# Nanobody variants against a HEAT repeat domain-containing protein

The starting design was a nanobody (VHH) seated on a largely helical face of its target, a HEAT repeat domain-containing protein from Micromonosporaceae. All structures and binding effects were computed, and none was measured experimentally.

Target sequence: MGGIDDELGRFDWSRIQTYQGYAEILPHAVRGLVAAPDTKEAVRLGKWIERILLSVAGPCEGCTPVATVLVATLPEMTPAGRSVALDLLSLIGAAEITGPAHEQIGAVDVAEIRQAVAGGFRHYVAVLQTESSSEADLYSCIDLMDILAFDDPSLTATATAALKGIRTGGRNPSLAVAIENALDDLTKPSSNS

Starting design: EVQLVESGGGLVQPGGSLRLSCAASGFTFSFRNMSWVRQAPGKGLEWIGRISRNGRTYYNPSLKSLVTISRDNSKNTLYLQMNSLRAEDTATYYCATQYFGSGDIDAFEYWGQGTTVTVSS

Structure prediction before any mutation:
Amino acid sequence: MGGIDDELGRFDWSRIQTYQGYAEILPHAVRGLVAAPDTKEAVRLGKWIERILLSVAGPCEGCTPVATVLVATLPEMTPAGRSVALDLLSLIGAAEITGPAHEQIGAVDVAEIRQAVAGGFRHYVAVLQTESSSEADLYSCIDLMDILAFDDPSLTATATAALKGIRTGGRNPSLAVAIENALDDLTKPSSNS
Amino acid sequence: EVQLVESGGGLVQPGGSLRLSCAASGFTFSFRNMSWVRQAPGKGLEWIGRISRNGRTYYNPSLKSLVTISRDNSKNTLYLQMNSLRAEDTATYYCATQYFGSGDIDAFEYWGQGTTVTVSS
Repeated sequence: MGGIDDELGRFDWSRIQTYQGYAEILPHAVRGLVAAPDTKEAVRLGKWIERILLSVAGPCEGCTPVATVLVATLPEMTPAGRSVALDLLSLIGAAEITGPAHEQIGAVDVAEIRQAVAGGFRHYVAVLQTESSSEADLYSCIDLMDILAFDDPSLTATATAALKGIRTGGRNPSLAVAIENALDDLTKPSSNS
Repeated sequence: EVQLVESGGGLVQPGGSLRLSCAASGFTFSFRNMSWVRQAPGKGLEWIGRISRNGRTYYNPSLKSLVTISRDNSKNTLYLQMNSLRAEDTATYYCATQYFGSGDIDAFEYWGQGTTVTVSS
């Protein structure tokens, strides 16, 4: 199937800048993550992608195209690959420029990065609505609701409904705490006004 | 290369307060969800709580009234404030994290060496 290859082909990786040079290695790493056979390999590839995309100074130019491809390929990923991709997307979506402008790597637009991550919003909601979702995936998607709805108030109603709908019976009690805290963040301005 | 170093432990009287620190290096601290875990002598690990990369805190319900977790990303430091300490809070306290995931104890990849808190008259 050419699904991931179609998504990767949307970008000229030879002209995208990263903390490790041009982004030509990123298609290889992303393909590996999509097909990762287990958690150990998925984590190894996630670490590699993170080191290419992010530093203490913030995100690089490669963040938007990688987030776009990860979002588009979530349905095709193995369970291990998807869990790492969801956490990586939450990390990319939360990234801020914290270093001086001369340390920026390529064209960096945090709003475009968040918009690319937000392209998966329906998938993140679906994970929250699925009773068989792993706790790791639920935590990542709870964080993504928080990150994305703070940035875009038009998402707040859907994110709130998805968080309230999570079934917690028979799950780790800390999940209920995570849900409550995210709901507090999304509804606090209403409570305070 | 990844290092987590706890400090601030020691002897404290019942009812007392103590603030623990965890200095982090070898990774981008601001990208990580961070957790505190403790282990009483002769007992298993007990998750205390987590602070997410965006500052949101999550606590073990049985410990919620005892503890406050905070972080200072500019200093790469995680904190645990403990109040109204009792003898059963005697333990070695660890900060921990994993590269990716939810912060469940079984999944933590990196641990500090621990700092010991003794609550005794």

Numbering is sequential along each chain. In CDR1, F31 rested against target E50, L54, S55 and L91, and R32 paired with target E50. In CDR2, R53 formed a salt bridge with target D87, as did R56 with target D146 and D185. CDR3 placed Y99 and F100 around target K47. Each variant was ranked against the working design, the best up to that point.

## Design 1

T28->H + Y58->N + D104->W ranked lower than the start, which was retained. T28 had touched target V56, Y58 had covered target V177 and A178, and D104 had sat near the like-charged target E135. The variant could not be placed reliably, leaving the cause unresolved.

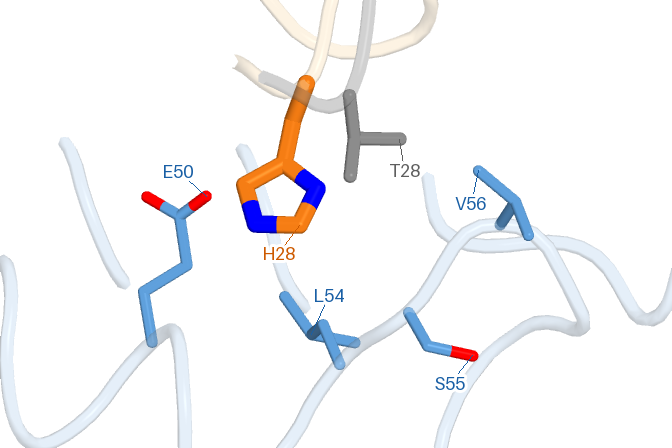
T28->H overlaid on the earlier pose near target V56, with the old side chain gray, the new orange and target residues blue. These views use one predicted model apiece and draw its polar contacts as dashes; the text follows the consensus of the predictions, so the two can differ.

## Design 2

R56->K + F100->L + G101->W ranked far higher and became the working design. K56 preserved the salt bridges to target D146 and D185. L100 stayed against target V84 and D87, exchanging G46, K47 and L88 for V43 and S83. Position 101 traded a backbone hydrogen bond to target D87 for packing against target Y139. Binder Y99 gained a hydrogen bond to the target G46 backbone. Aromatic packing and a better-fitting leucine may have helped, but no mutation was isolated.

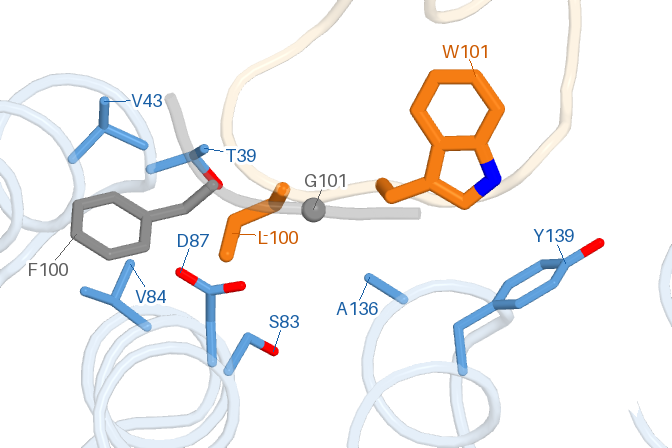
F100->L + G101->W near target V43, V84, D87 and Y139.

## Design 3

Computed binding fell sharply with Y58->F + L100->F + G103->S. F58 lost target V177, F100 added target A136, and S103 lacked glycine's backbone hydrogen bond to target N172. The loop may need glycine's flexibility, although the other mutations could also be responsible.

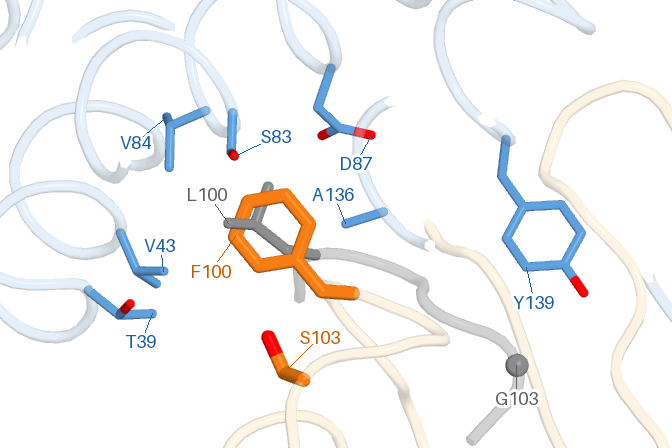
L100->F + G103->S with target V84, D87 and A136.

## Design 4

F31->G + R53->K + W101->L was predicted to be very harmful. Glycine gave up the packing around target L54 and L91. K53 still paired with target D87 but lost arginine's links to target D143 and S90, plausibly because lysine offers fewer hydrogen-bonding directions. L101 remained against target Y139.

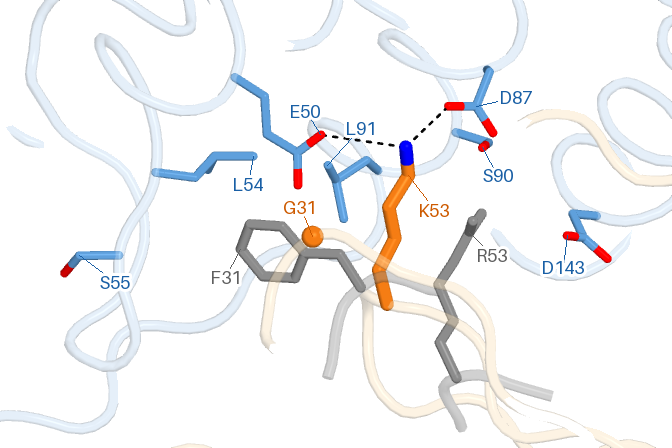
F31->G + R53->K near target L54, D87, S90 and D143.

## Design 5

S30->G + R53->G + Y58->K ranked far lower, and its pose was uncertain. S30 had only grazed target V56, so likelier causes were losing the R53 salt bridges or placing a charge beside the nonpolar target V177 and A178.

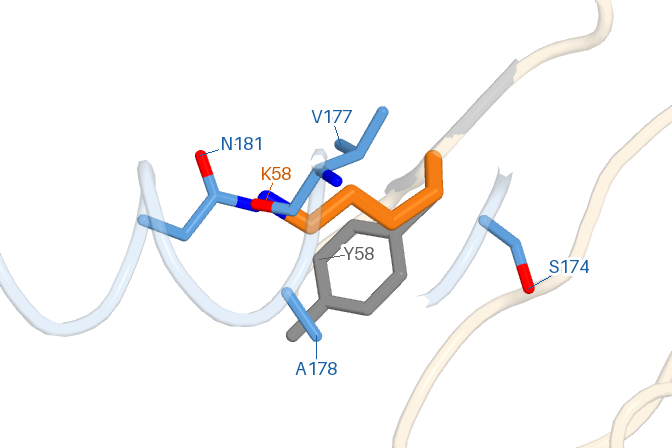
Y58->K overlaid on the earlier pose near target V177 and A178.

## Design 6

Predicted affinity was much lower for R32->K + Y99->R + Y110->K, which had no dependable pose. R32 had paired with target E50 and D87, while Y99 and Y110 had contacted target K47. Positive charges replacing these tyrosines may have repelled that lysine.

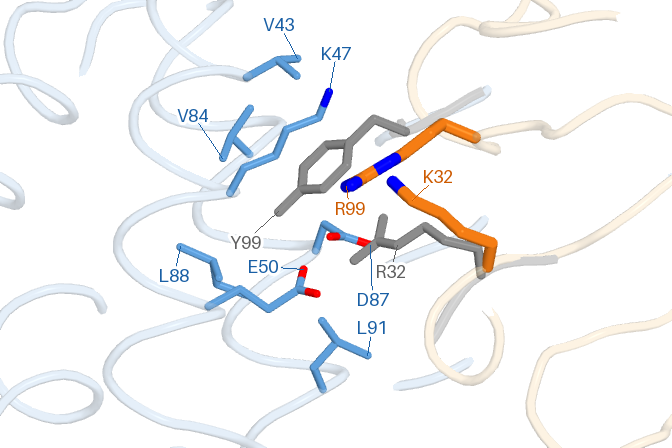
R32->K + Y99->R overlaid on the earlier pose near target K47, E50 and D87.

## Design 7

R53->S alone sent computed binding far down. Arginine had bridged target D87 and D143, hydrogen-bonded to S90 and lain against L91. Serine merely brushed target L91, and binder F31 lost that contact. The site appeared to need a long, positively charged side chain.

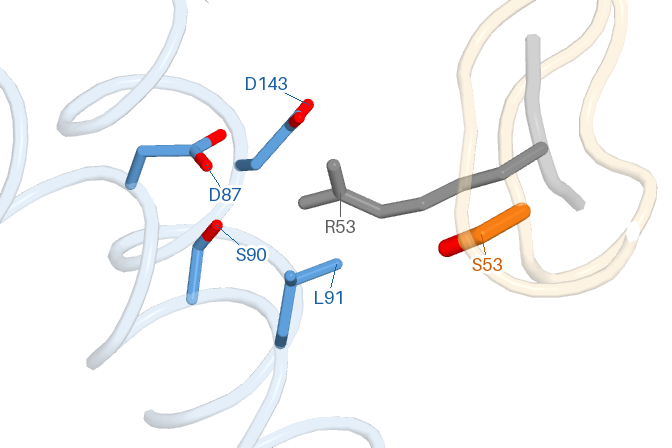
R53->S near target D87, S90, L91 and D143.

## Design 8

Y58->S was predicted to be harmless, ranking about the same, and was not adopted. Serine kept contact with target V177 but not A178, suggesting that the ring was dispensable. Binder Y99 lost its hydrogen bond to target E50 and gained contact with target V84.

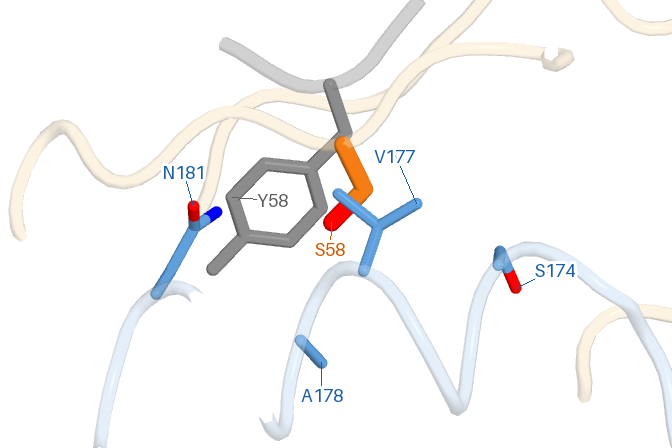
Y58->S near target V177 and A178.

## Design 9

K56->R + Y99->W + W101->N ranked lower. R56 kept the salt bridges, and N101 still touched target Y139. W99 spread onto target V84, D87 and L88 but lacked the hydrogen bond to the target G46 backbone. Its broader packing may not have offset that loss or the smaller side chain at binder position 101.

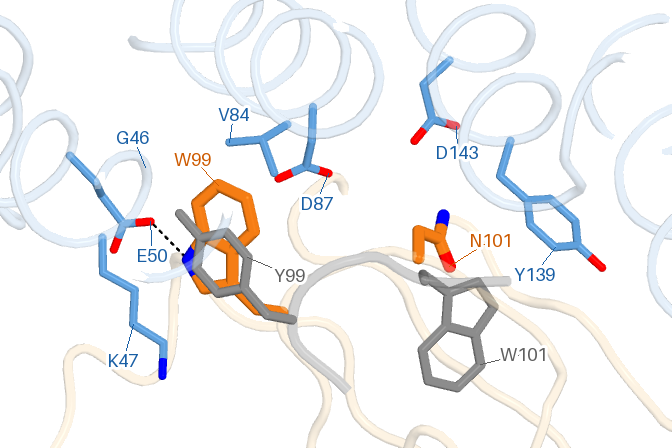
Y99->W + W101->N near target G46, V84 and Y139.

## Design 10

R53->Y was predicted to be strongly harmful, and no reliable pose emerged. Tyrosine is large and can hydrogen-bond, but cannot form salt bridges with target D87 and D143. Together with the serine result, this suggested that bulk could not replace charge.

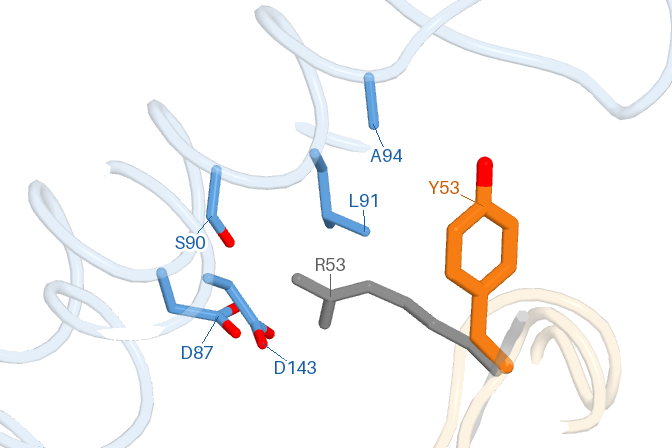
R53->Y overlaid on the earlier pose near target D87 and D143.

## Design 11

With F31->R + R53->Y + S102->H, predicted affinity was far lower and placement was uncertain. S102 had only skimmed target E135, A136 and Y139. R53->Y had been damaging alone, and a charge replacing F31 beside target L54 and L91 may have added to the cost.

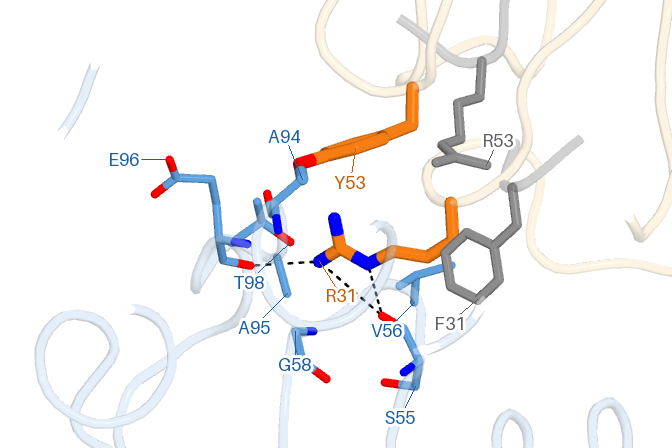
F31->R + R53->Y with target S55, V56, A94 and E96.

## Design 12

K56->G ranked far lower and could not be positioned with confidence. Glycine removed the side chain that had paired with target D146 and D185. The missing charge was a likely cause, though added loop flexibility could also have mattered.

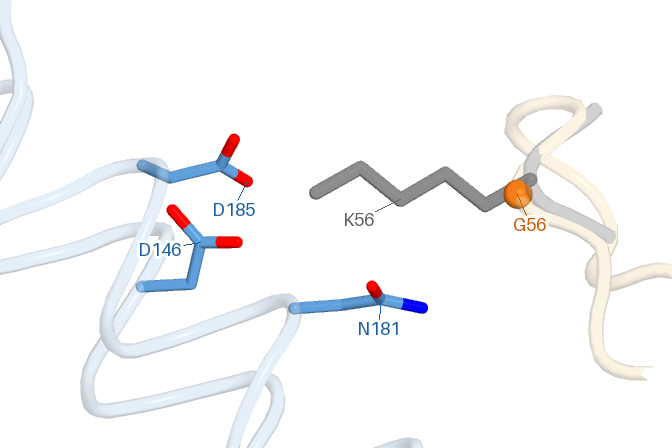
K56->G overlaid on the earlier pose near target D146 and D185.

## Design 13

Computed binding dropped steeply for K56->V + Y58->I + Y110->I. The binder shifted, leaving V56 against target Y139 instead of the aspartates. Neither isoleucine held a steady contact, so Y110's hydrogen bond to target K47 was gone. Losing the K56 charge may again have contributed.

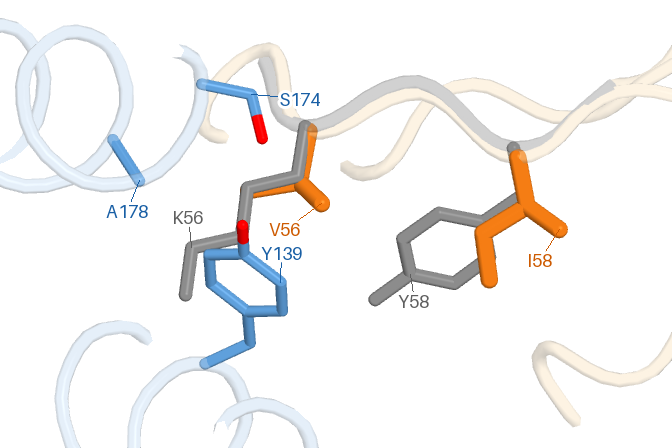
K56->V + Y58->I near target Y139, S174 and A178, with the old binder overlaid on the new pose.

## Design 14

Y58->L + L100->F + W101->L was predicted to be harmful. L58 touched target S174 instead of V177 and A178, and F100 reached target A136 but left V43 and D87. L101 offered target Y139 a smaller, nonaromatic partner. Binder Y99 also lost its hydrogen bonds to target G46 and E50, so no single cause stood out.

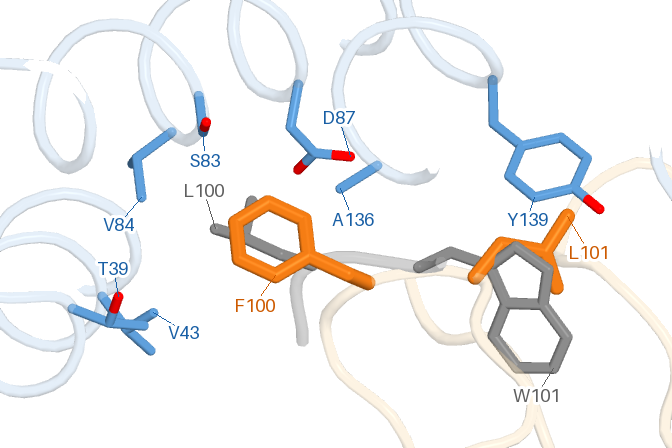
L100->F + W101->L near target V84, A136 and Y139.

## Design 15

F31->V lowered predicted affinity. Valine reached target L54 but no longer E50, S55 or L91, and binder Y99 lost its hydrogen bond to target E50. The short, branched side chain probably covered too little of this patch.

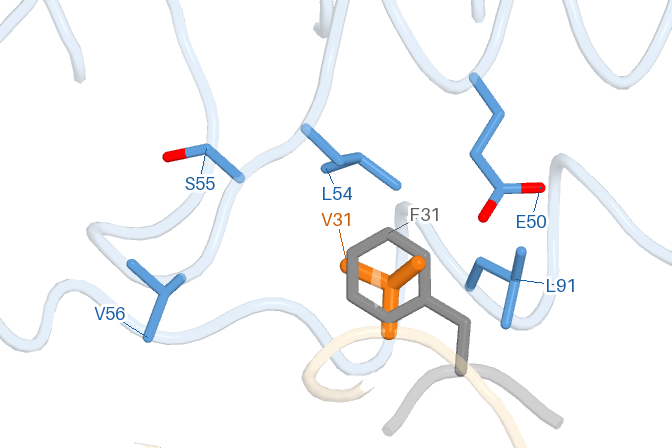
F31->V near target E50, L54, S55 and L91.

## Design 16

R50->Y raised computed binding and was carried into the working design. Arginine had made only glancing contact with target Y139 and A178, whereas tyrosine settled against Y139. A neutral ring probably suited this surface better than a charge with no acidic target partner.

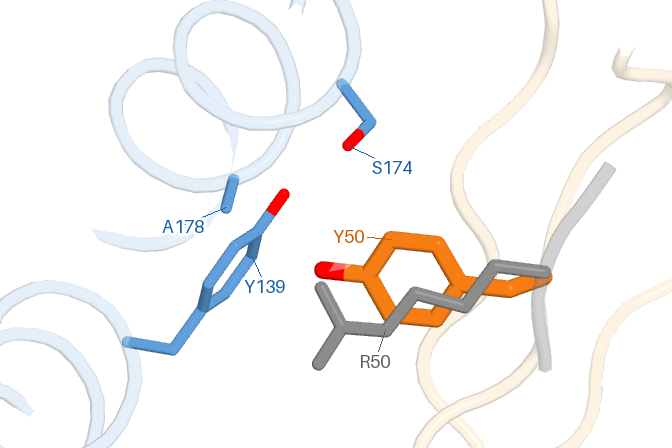
R50->Y near target Y139, S174 and A178.

## Design 17

T57->L ranked higher and joined the working design. The backbone hydrogen bond to target N181 gave way to marginal contact with V177 and N181. Binder K56 gained packing against target N181, binder Y58 exchanged target A178 and N181 for S174, and binder Y50 lost its packing against target Y139. These contacts did not clearly explain the gain.

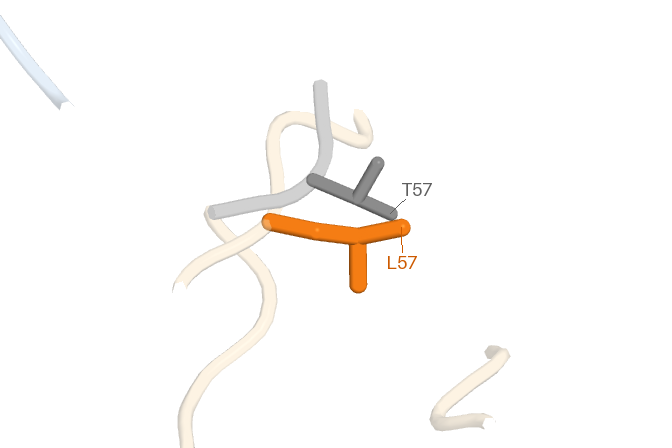
T57->L, with no target residue near enough to be drawn.

## Design 18

F31->H + R32->H + K56->N ranked far lower, gave no trustworthy pose and was not kept. Histidine is more polar than phenylalanine and mostly uncharged. The mutations probably weakened packing around target L54 and removed salt bridges to target E50, D87 and D185.

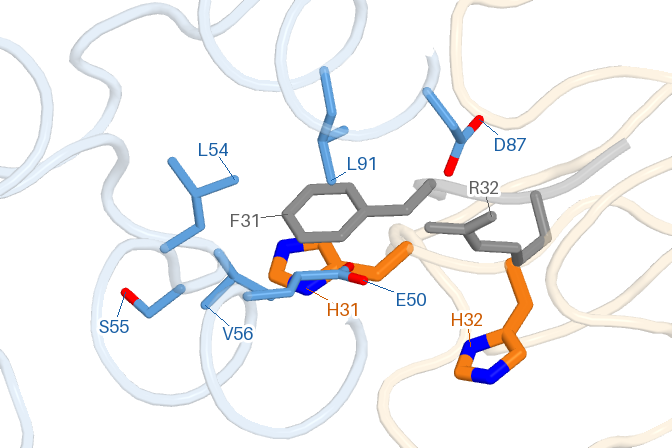
F31->H + R32->H with target E50, L54, D87 and L91.

## Final design and target preferences

Design 17 was the best overall and ranked far above the start. It carried R50->Y + R56->K + T57->L + F100->L + G101->W, and its interface was predicted with confidence.

Final sequence: EVQLVESGGGLVQPGGSLRLSCAASGFTFSFRNMSWVRQAPGKGLEWIGYISRNGKLYYNPSLKSLVTISRDNSKNTLYLQMNSLRAEDTATYYCATQYLWSGDIDAFEYWGQGTTVTVSS

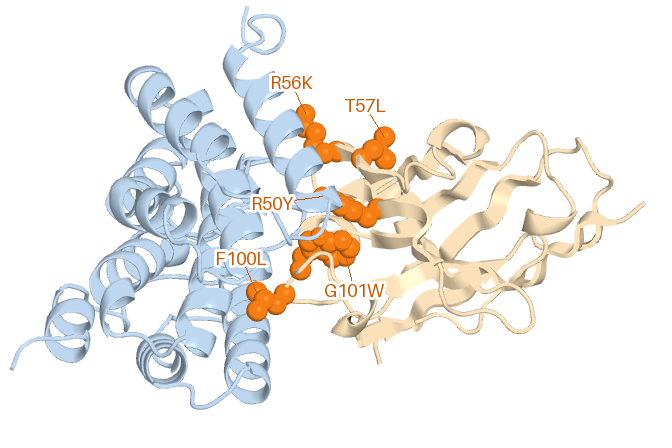
The final complex, with the target pale blue, the binder pale orange and side chains differing from the start as orange spheres.

The predictions favored positive side chains facing the target's acidic residues: binder R53 at D87 and D143, binder K56 at D185 and, on less direct evidence, binder R32 at E50 and D87. They also favored a broad hydrophobic ring at binder position 31, over target L54 and L91. Binder Y50 and L57 each helped as single mutations, while position 58 tolerated serine.

In CDR3, the preferred combination placed Y99 and Y110 beside target K47, aliphatic L100 against target V84, aromatic W101 against target Y139, and G103 at target N172, although these positions were only varied alongside others.

The predictions argued most clearly against uncharged replacements for binder R53 or K56 and against shrinking binder F31, and more tentatively against positive charges near target K47.